Biochemist: What surface does the binder cover on this metal-binding protein from Clostridiales Family XVII. Incertae Sedis?

The target sequence, possibly a single domain, is MYIRVVDVKKWAGREEHQHFFEEWPAVVQERTEYPLQGLAELDVNVRNTGRALIAEIAGKAHVQAVCARCLESFDLVIPFSTVEEFREEPGASDPDQDYYRFQGDKIFLDDIVADAFGVSVPYAPYCRPDCQGLCPHCGANLNVETCNCQEPHDSRWSLLEQLKFPDDPSSSDH

The starting binder, a 70-residue minibinder, is DIMERFIRYMLKRGLKSMNQLRIYLRHLVRPYFRENGIKYDFQEALEYAKDYLYEKYGKKFIEELEKNNQ

The two are predicted to dock like this:
Amino acid sequence: MYIRVVDVKKWAGREEHQHFFEEWPAVVQERTEYPLQGLAELDVNVRNTGRALIAEIAGKAHVQAVCARCLESFDLVIPFSTVEEFREEPGASDPDQDYYRFQGDKIFLDDIVADAFGVSVPYAPYCRPDCQGLCPHCGANLNVETCNCQEPHDSRWSLLEQLKFPDDPSSSDH
Amino acid sequence: DIMERFIRYMLKRGLKSMNQLRIYLRHLVRPYFRENGIKYDFQEALEYAKDYLYEKYGKKFIEELEKNNQ
């Protein structure tokens, strides 16, 4: 996956847009935690500031995720975006600098897409915000059925089962 | 401290190499700072994170991050 910059790099103020609808780069397929569904779809806007090319990259991925509460597979759409700076300089990019080097007429996006997408994958995805999860006794999916695995009419245990546990990974954002 | 919260999230999600730290700083921290009008300097953020991790988890932890990433 690459953008051709032969025209946009010529003059400050130039800007080009490219839409991608193609196979995911191999590095993205190799790194993904969840199976990718369908083709990569990205929009890339490149502008020349005179000193550098600024690429605004936005896309979305469809994956088959596994819900962290009820363990059911579900379709998850993961939007991702990044803004990157490219400078026409010889040699490999320095990982401790906040820009990439390029030479010639092409800028390759494979690793940048893999990095931006990878960070956007949620640590603990839920199939829906109010997922009820599994019964701890029988494993029933409480989103689609009910159970009374606790003593019938023992409201204390039923109340405890309805409480969100403090260690639930879905609440890991601060 | 917002940087501390990001570093704790990185650790929970998995932080095994210096390259993963750089990726988080570019694609998690940098967008947040820019969206909120907070000045972002990548090298300062990297040094802050390394210092924090050194103080919290010691020299051996930093050495393992550097060893696992080229």
């Amino acid at each position: 996956m690459y953008i051709r910059v032969v025209d946009v790099k010529k003059w400050a103020g130039r800007e080009e847009h490219q839409h991608f609808f193609e196979e995911w780069p191999a590095v993205v397929q190799e790194r993904t935690e969840y199976p990718l569904q369908g083709l990569a779809e990205l929009d890339v806007n490149v502008r020349n500031t005179g000193r550098a090319l600024i690429a605004e990259i936005a896309g979305k991925a469809h994956v088959q995720a596994v819900c962290a509460r009820c363990l059911e597979s579900f379709d998850l759409v993961i939007p991702f975006s990044t803004v990157e700076e490219f400078r026409e300089e010889p040699g490999a990019s320095d990982p401790d600098q906040d820009y990439y080097r390029f030479q010639g007429d092409k800028i390759f996006l494979d690793d940048i897409v893999a990095d931006a997408f990878g960070v956007s994958v949620p640590y603990a995805p839920y199939c829906r915000p109010d997922c009820q999860g599994l019964c701890p006794h029988c494993g029933a999916n409480l989103n689609v059925e009910t159970c009374n695995c606790q003593e019938p009419h023992d409201s204390r245990w039923s109340l405890l089962e309805q409480l969100k546990f403090p260690d639930d990974p879905s609440s890991s954002d601060h | 401290d917002i940087m501390e919260r990001f570093i704790r999230y990185m650790l929970k999600r998995g932080l095994k190499s210096m390259n993963q730290l750089r990726i988080y700083l570019r694609h998690l921290v940098r967008p947040y700072f820019r969206e909120n009008g907070i000045k972002y300097d990548f090298q300062e953020a990297l040094e802050y994170a390394k210092d924090y991790l050194y103080e919290k988890y010691g020299k051996k932890f930093i050495e393992e991050l550097e060893k696992n990433n080229q």

Structural biologist: It covers a strand bearing Thr82 and Glu84, an acidic loop from Asp94 to Asp98, and a helix and adjoining loop from Asp115 to Tyr123. All structures and binding outcomes here are computed, not measured.

Biochemist: What does Phe42Tyr/Gln43Val/Lys60Glu do? In the binder's third helix, Phe42 rests against target Asp96, Gln97 and Asp98, and Gln43 grazes that loop. Lys60 makes no lasting contact.

Structural biologist: Predicted binding is essentially unchanged, so the start remains the running best. Tyr42 adds a hydrogen bond to the backbone of target Pro95. Binder Arg26 trades its salt bridge with target Asp98 for a hydrogen bond to Tyr100, and binder Lys12 leaves target Tyr123. Gains and losses may cancel.

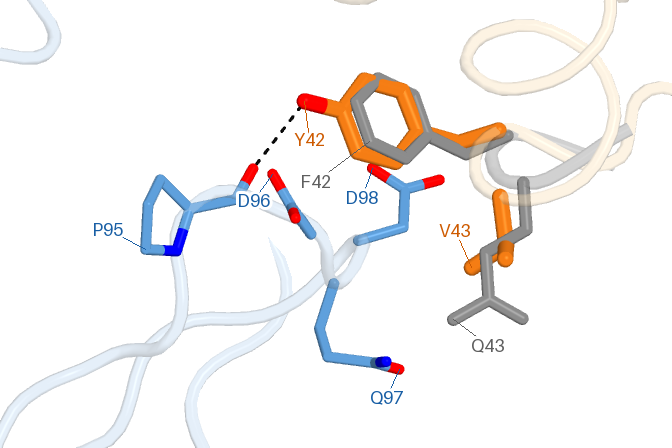
Phe42Tyr and Gln43Val beside target Pro95 to Asp98, with old side chains gray, new ones orange and target residues blue. In every panel, a dashed line is a polar contact in that particular model; only those that persist from model to model count as bonds in the text.

Biochemist: And Arg5Lys/Phe42Tyr? Arg5, in the binder's first helix, has no regular partner on the target.

Structural biologist: Predicted affinity increases, making this the running best. Tyr42 again bonds to target Pro95 and binder Arg26 switches partners, but binder Lys12 stays in place. The hydroxyl plausibly helps by reaching the backbone while the ring keeps its packing, though neither substitution is tested alone.

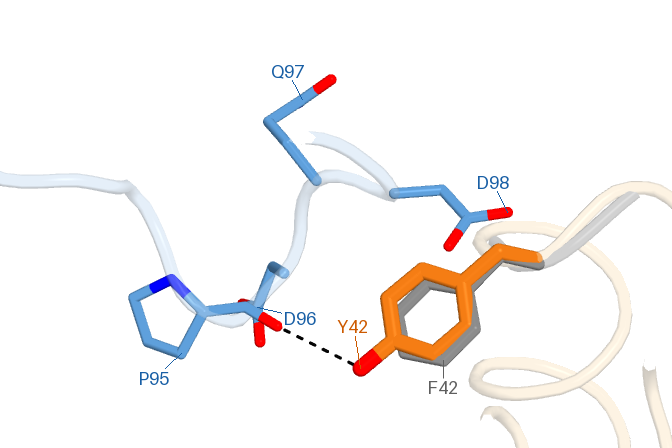
Phe42Tyr with target Pro95 to Asp98.

Biochemist: On that background, what about Gln43Val/Asp51Asn? Binder Gln43 skims target Asp96 and Gln97, while Asp51 lies off the interface.

Structural biologist: The modelled interaction stays about the same, and neither is kept. Val43 is as peripheral as the glutamine, and Asn51 finds no partner.

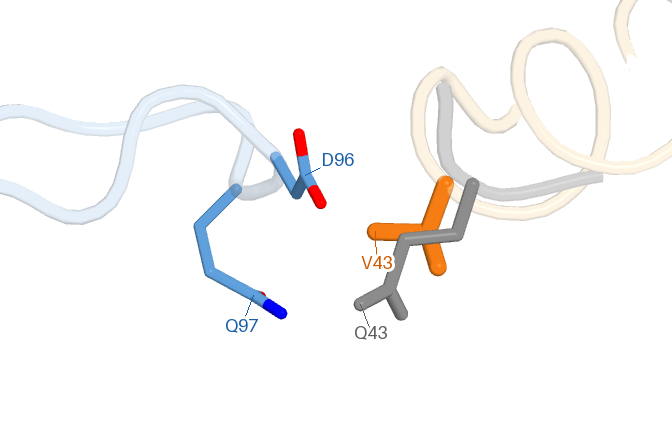
Gln43Val near target Asp96 and Gln97.

Biochemist: Suppose that pair comes as Arg8Pro/Gln43Val/Asp51Asn. Arg8, in the binder's first helix, makes no stable contact.

Structural biologist: This mutant is expected to be a stronger binder, and all three substitutions enter the running best. Comparison with the pair points to Pro8, at least in this company, but it gains no contact to explain the result. Proline usually disrupts helices, so a local change of shape is conceivable.

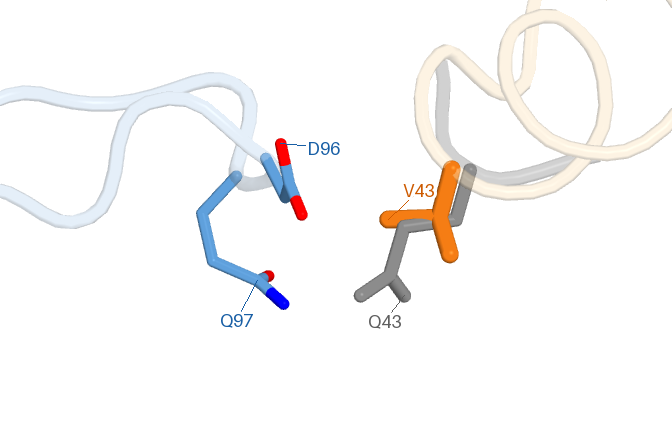
Gln43Val alongside target Asp96 and Gln97.

Biochemist: How does Tyr9Lys/Tyr42Arg/Val43Arg fare? Binder Tyr9 brushes target Tyr123, Tyr42 lies on the acidic loop, and Val43 sits at its edge.

Structural biologist: Predicted affinity decreases sharply. Arg42 keeps the tyrosine's contacts, but binder Arg26 loses its bond to target Pro95 while gaining a salt bridge to Glu84, and binder Leu46 leaves target Asp96. Extra positive charge might seem suited to this loop, yet it may disturb the existing fit.

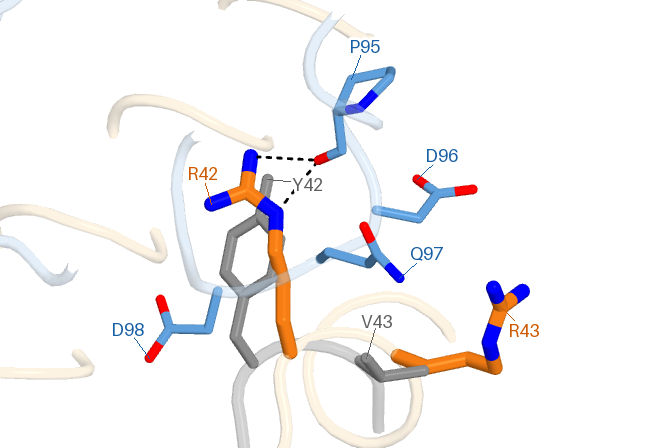
Tyr42Arg and Val43Arg with target Pro95 to Asp98.

Biochemist: What about Phe6Leu/Arg13Leu/Val43Arg? Binder Phe6 is off the interface and Val43 marginal. Arg13 hydrogen-bonds to the backbone of target Gly118, Val119 and Val121, and leans on Val119.

Structural biologist: The modelled interaction gets much weaker. Leu13 holds no contact, and binder Lys12 loses target Tyr123. Arginine can donate hydrogen bonds to the carbonyls exposed at a helix end and leucine cannot, which probably accounts for part of the loss.

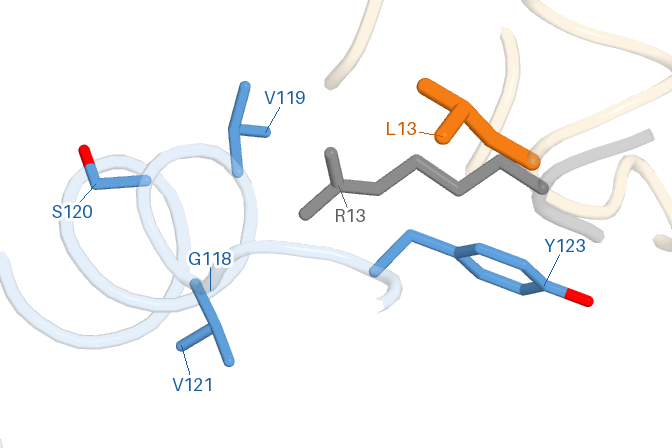
Arg13Leu with target Gly118 to Val121 and Tyr123.

Biochemist: And Ile23Lys/Tyr42Phe/Val43Ser? Ile23, in the binder's second helix, sits against target Asp115; the other two face the acidic loop.

Structural biologist: It is predicted to impair binding severely, and the binder shifts. Lys23 touches target Asp115 and Val119 without forming a salt bridge. Phe42 lacks the bond to target Pro95, and binder Arg26 returns from target Tyr100 to Asp98. That fits a useful hydroxyl at 42, although the other substitutions may contribute.

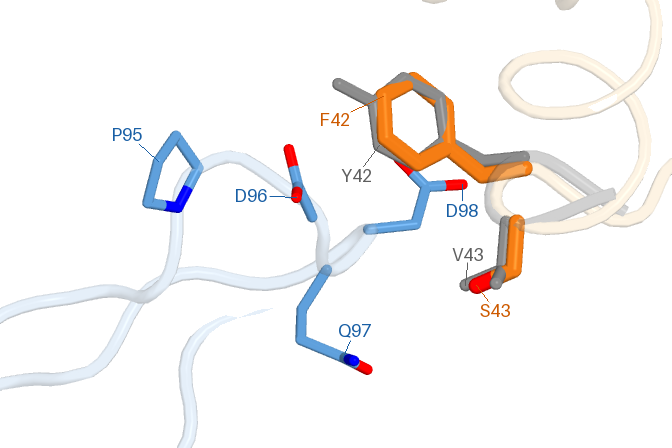
Tyr42Phe and Val43Ser with target Pro95 to Asp98.

Biochemist: What happens with Arg22Gln/Arg30Lys? Binder Arg22 lies on target Pro95 and pairs with Asp96. Binder Arg30 hydrogen-bonds to target Thr82 and forms salt bridges with Glu84 and Asp98.

Structural biologist: Predicted binding is greatly reduced, and no reliable arrangement emerges, so new contacts are unknown. Glutamine gives up a charge, and lysine may be unable to span partners as arginine's broad tip does.

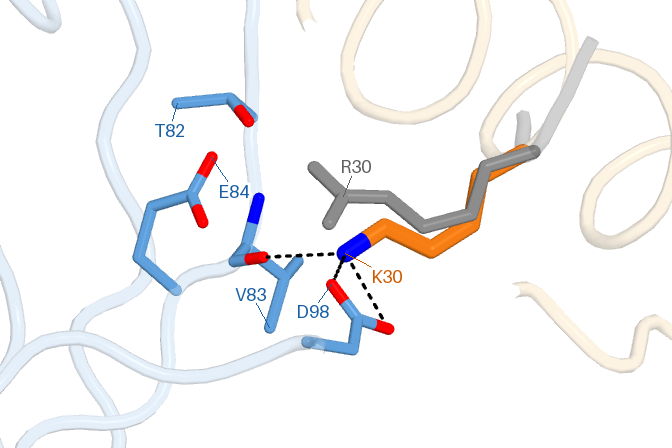
Arg30Lys with target Thr82, Val83, Glu84 and Asp98.

Biochemist: And Phe6Leu/His27Lys? Binder Phe6 has no target partner, while His27 hydrogen-bonds to target Thr82 and nestles among Asp115, Ala116 and Val119.

Structural biologist: This is expected to be a far weaker binder, with uncertain placement. A compact polar ring probably suits that partly hydrophobic site better than a flexible charged chain, though Leu6 could also matter.

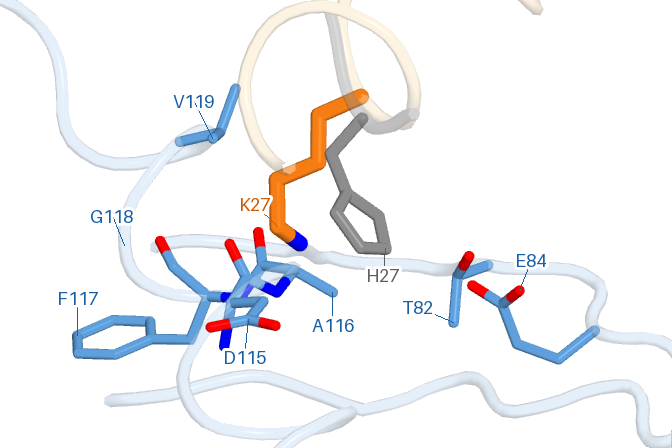
His27Lys laid onto the earlier design's pose, near target Thr82, Glu84 and Asp115 to Val119.

Biochemist: What of Phe6Leu/Tyr9Leu/Arg13Lys? Of these first-helix binder residues, Tyr9 grazes target Tyr123 and Arg13 grips the backbone around Val119.

Structural biologist: Predicted affinity decreases. Neither leucine engages the target, and Lys13 bonds only to the backbone of target Val119. The loss is milder than in the Leu13 mutant, consistent with lysine doing part of arginine's job, but the accompanying substitutions differ.

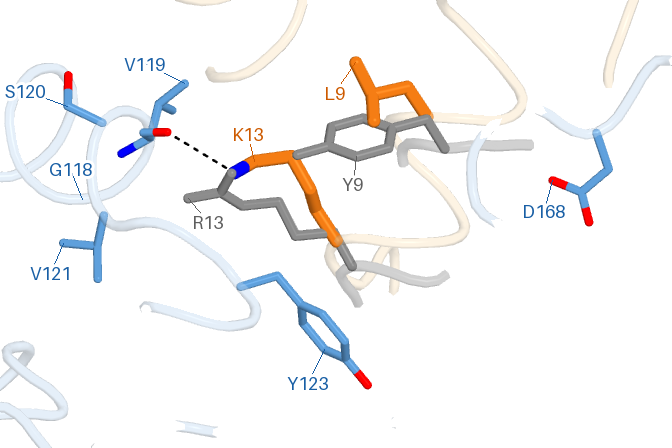
Arg13Lys and Tyr9Leu near target Gly118 to Val121, Tyr123 and Asp168.

Biochemist: How about Phe6Met/Tyr24Ile/Leu46Lys? Binder Phe6 is away from the interface, Tyr24 lightly touches target Val119, and Leu46 rests on target Asp96.

Structural biologist: The modelled interaction gets far weaker, and the binder has no dependable position. Lysine near an aspartate sounds attractive, but replacing three bulky side chains may unsettle the binder's own helical packing.

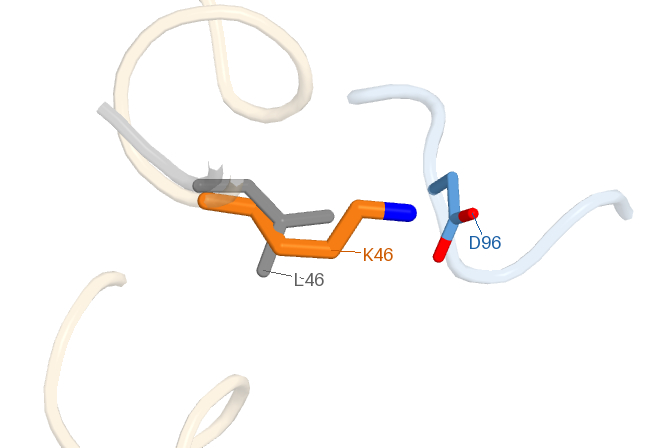
Leu46Lys laid onto the earlier design's pose, beside target Asp96.

Biochemist: What does Arg26Lys/His27Arg do? Binder Arg26 hydrogen-bonds to target Tyr100 and the backbone of Pro95 and Gln97, and His27 sits between target Thr82 and Val119.

Structural biologist: It is predicted to impair binding heavily, leaving the docking unresolved. Lysine probably cannot reproduce arginine's spread of hydrogen bonds, and position 27 again receives a long charged chain that may not fit.

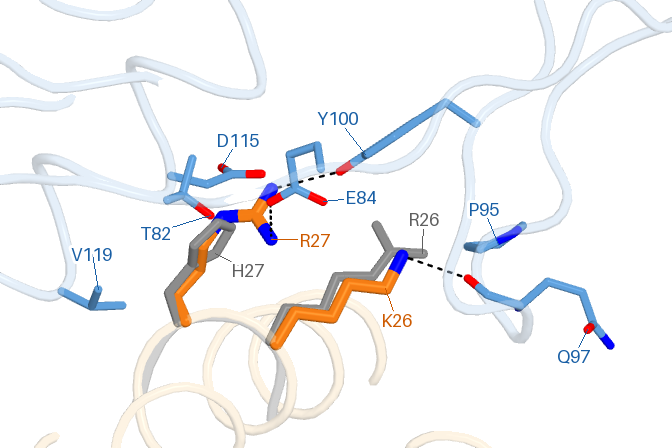
Arg26Lys and His27Arg with target Thr82, Glu84, Pro95, Gln97, Tyr100, Asp115 and Val119.

Biochemist: And Lys12Arg/Arg22Asn? Binder Lys12 lies against target Tyr123, and Arg22 meets target Pro95 and Asp96.

Structural biologist: Predicted binding is much reduced, with no trustworthy pose. Asparagine is short and neutral, so losing the salt bridge is a likely cause, as with Gln22. The effect of Arg12 cannot be separated.

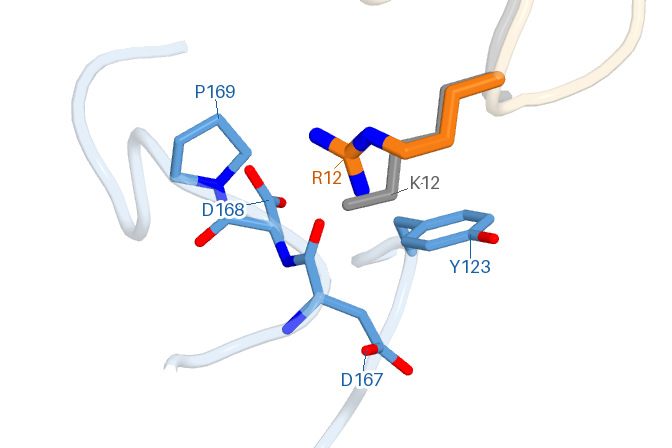
Lys12Arg laid onto the earlier design's pose, near target Tyr123 and Asp167 to Pro169.

Biochemist: What about Arg13Ile/Ile23Arg/Tyr42Leu? These binder residues contact the target's backbone around Val119, its Asp115 and its acidic loop, respectively.

Structural biologist: Predicted affinity decreases steeply. Arg23 gains a salt bridge with target Asp115 but lies close to the target's like-charged Arg31. Ile13 only packs against target Tyr123, and Leu42 loses target Pro95 and Gln97. The new bridge apparently cannot repay the missing backbone hydrogen bonds.

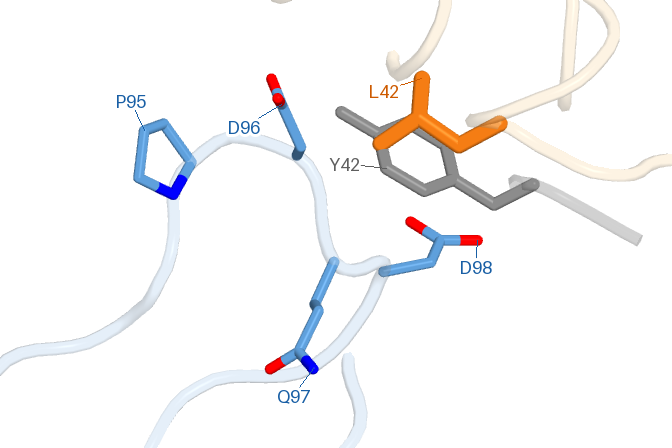
Tyr42Leu with target Pro95 to Asp98.

Biochemist: How does Phe6Met/Lys12His/Arg30Met fare? Binder Phe6 has no partner, Lys12 touches target Tyr123, and Arg30 links target Thr82, Glu84 and Asp98.

Structural biologist: The mutant is expected to be a much weaker binder, and its contacts cannot be assigned. Methionine is long but forms no salt bridges, making position 30 the likeliest suspect.

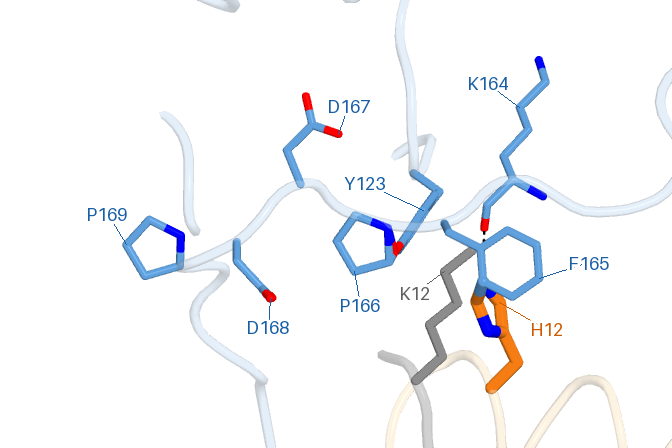
Lys12His with target Tyr123 and Lys164 to Pro169.

Biochemist: And Arg26Gln/Arg34Tyr? Binder Arg26 bonds to the target's acidic loop and Tyr100, while Arg34 by now only skirts target Val83 and Asp98.

Structural biologist: The modelled interaction gets drastically weaker, without a well-defined complex. Two positive charges vanish beside an acidic surface, and glutamine probably falls short of Arg26's partners.

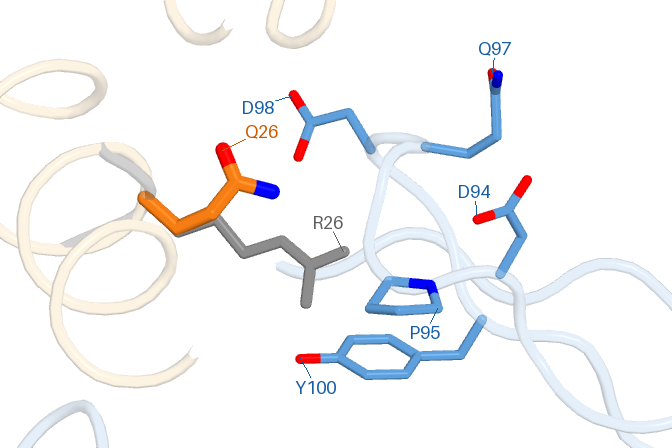
Arg26Gln laid onto the earlier design's pose, near target Asp94, Pro95, Gln97, Asp98 and Tyr100.

Biochemist: Which design comes out best overall?

Structural biologist: The one carrying Arg5Lys/Arg8Pro/Phe42Tyr/Gln43Val/Asp51Asn. Its interface is confidently modelled, and its predicted binding is greatly improved over the start.

Its sequence is DIMEKFIPYMLKRGLKSMNQLRIYLRHLVRPYFRENGIKYDYVEALEYAKNYLYEKYGKKFIEELEKNNQ

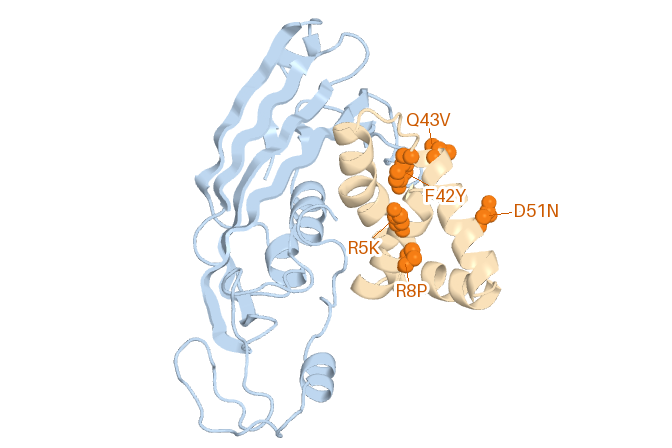
The final complex, with the target pale blue, the binder pale orange and side chains that differ from the start as orange spheres.

Biochemist: So what does this target want from a binder?

Structural biologist: The predictions favor arginines at binder positions 13 and 26 to hydrogen-bond with the target's backbone, and at 22 and 30 to pair with its Asp96, Glu84 and Asp98. They favor a compact histidine at 27 against target Thr82 and Val119, and a tyrosine at 42 that covers the acidic loop and reaches Pro95. Binder Lys12, Ile23, Leu28 and Leu46 supply the surrounding packing, and Pro8 appears helpful for reasons the contacts leave open.

Because substitutions come in groups, individual preferences are inferences. Still, the predictions argue against replacing those arginines, even with lysine, against long charged chains at 23 or 27, and against adding positive charge merely because the surface is acidic.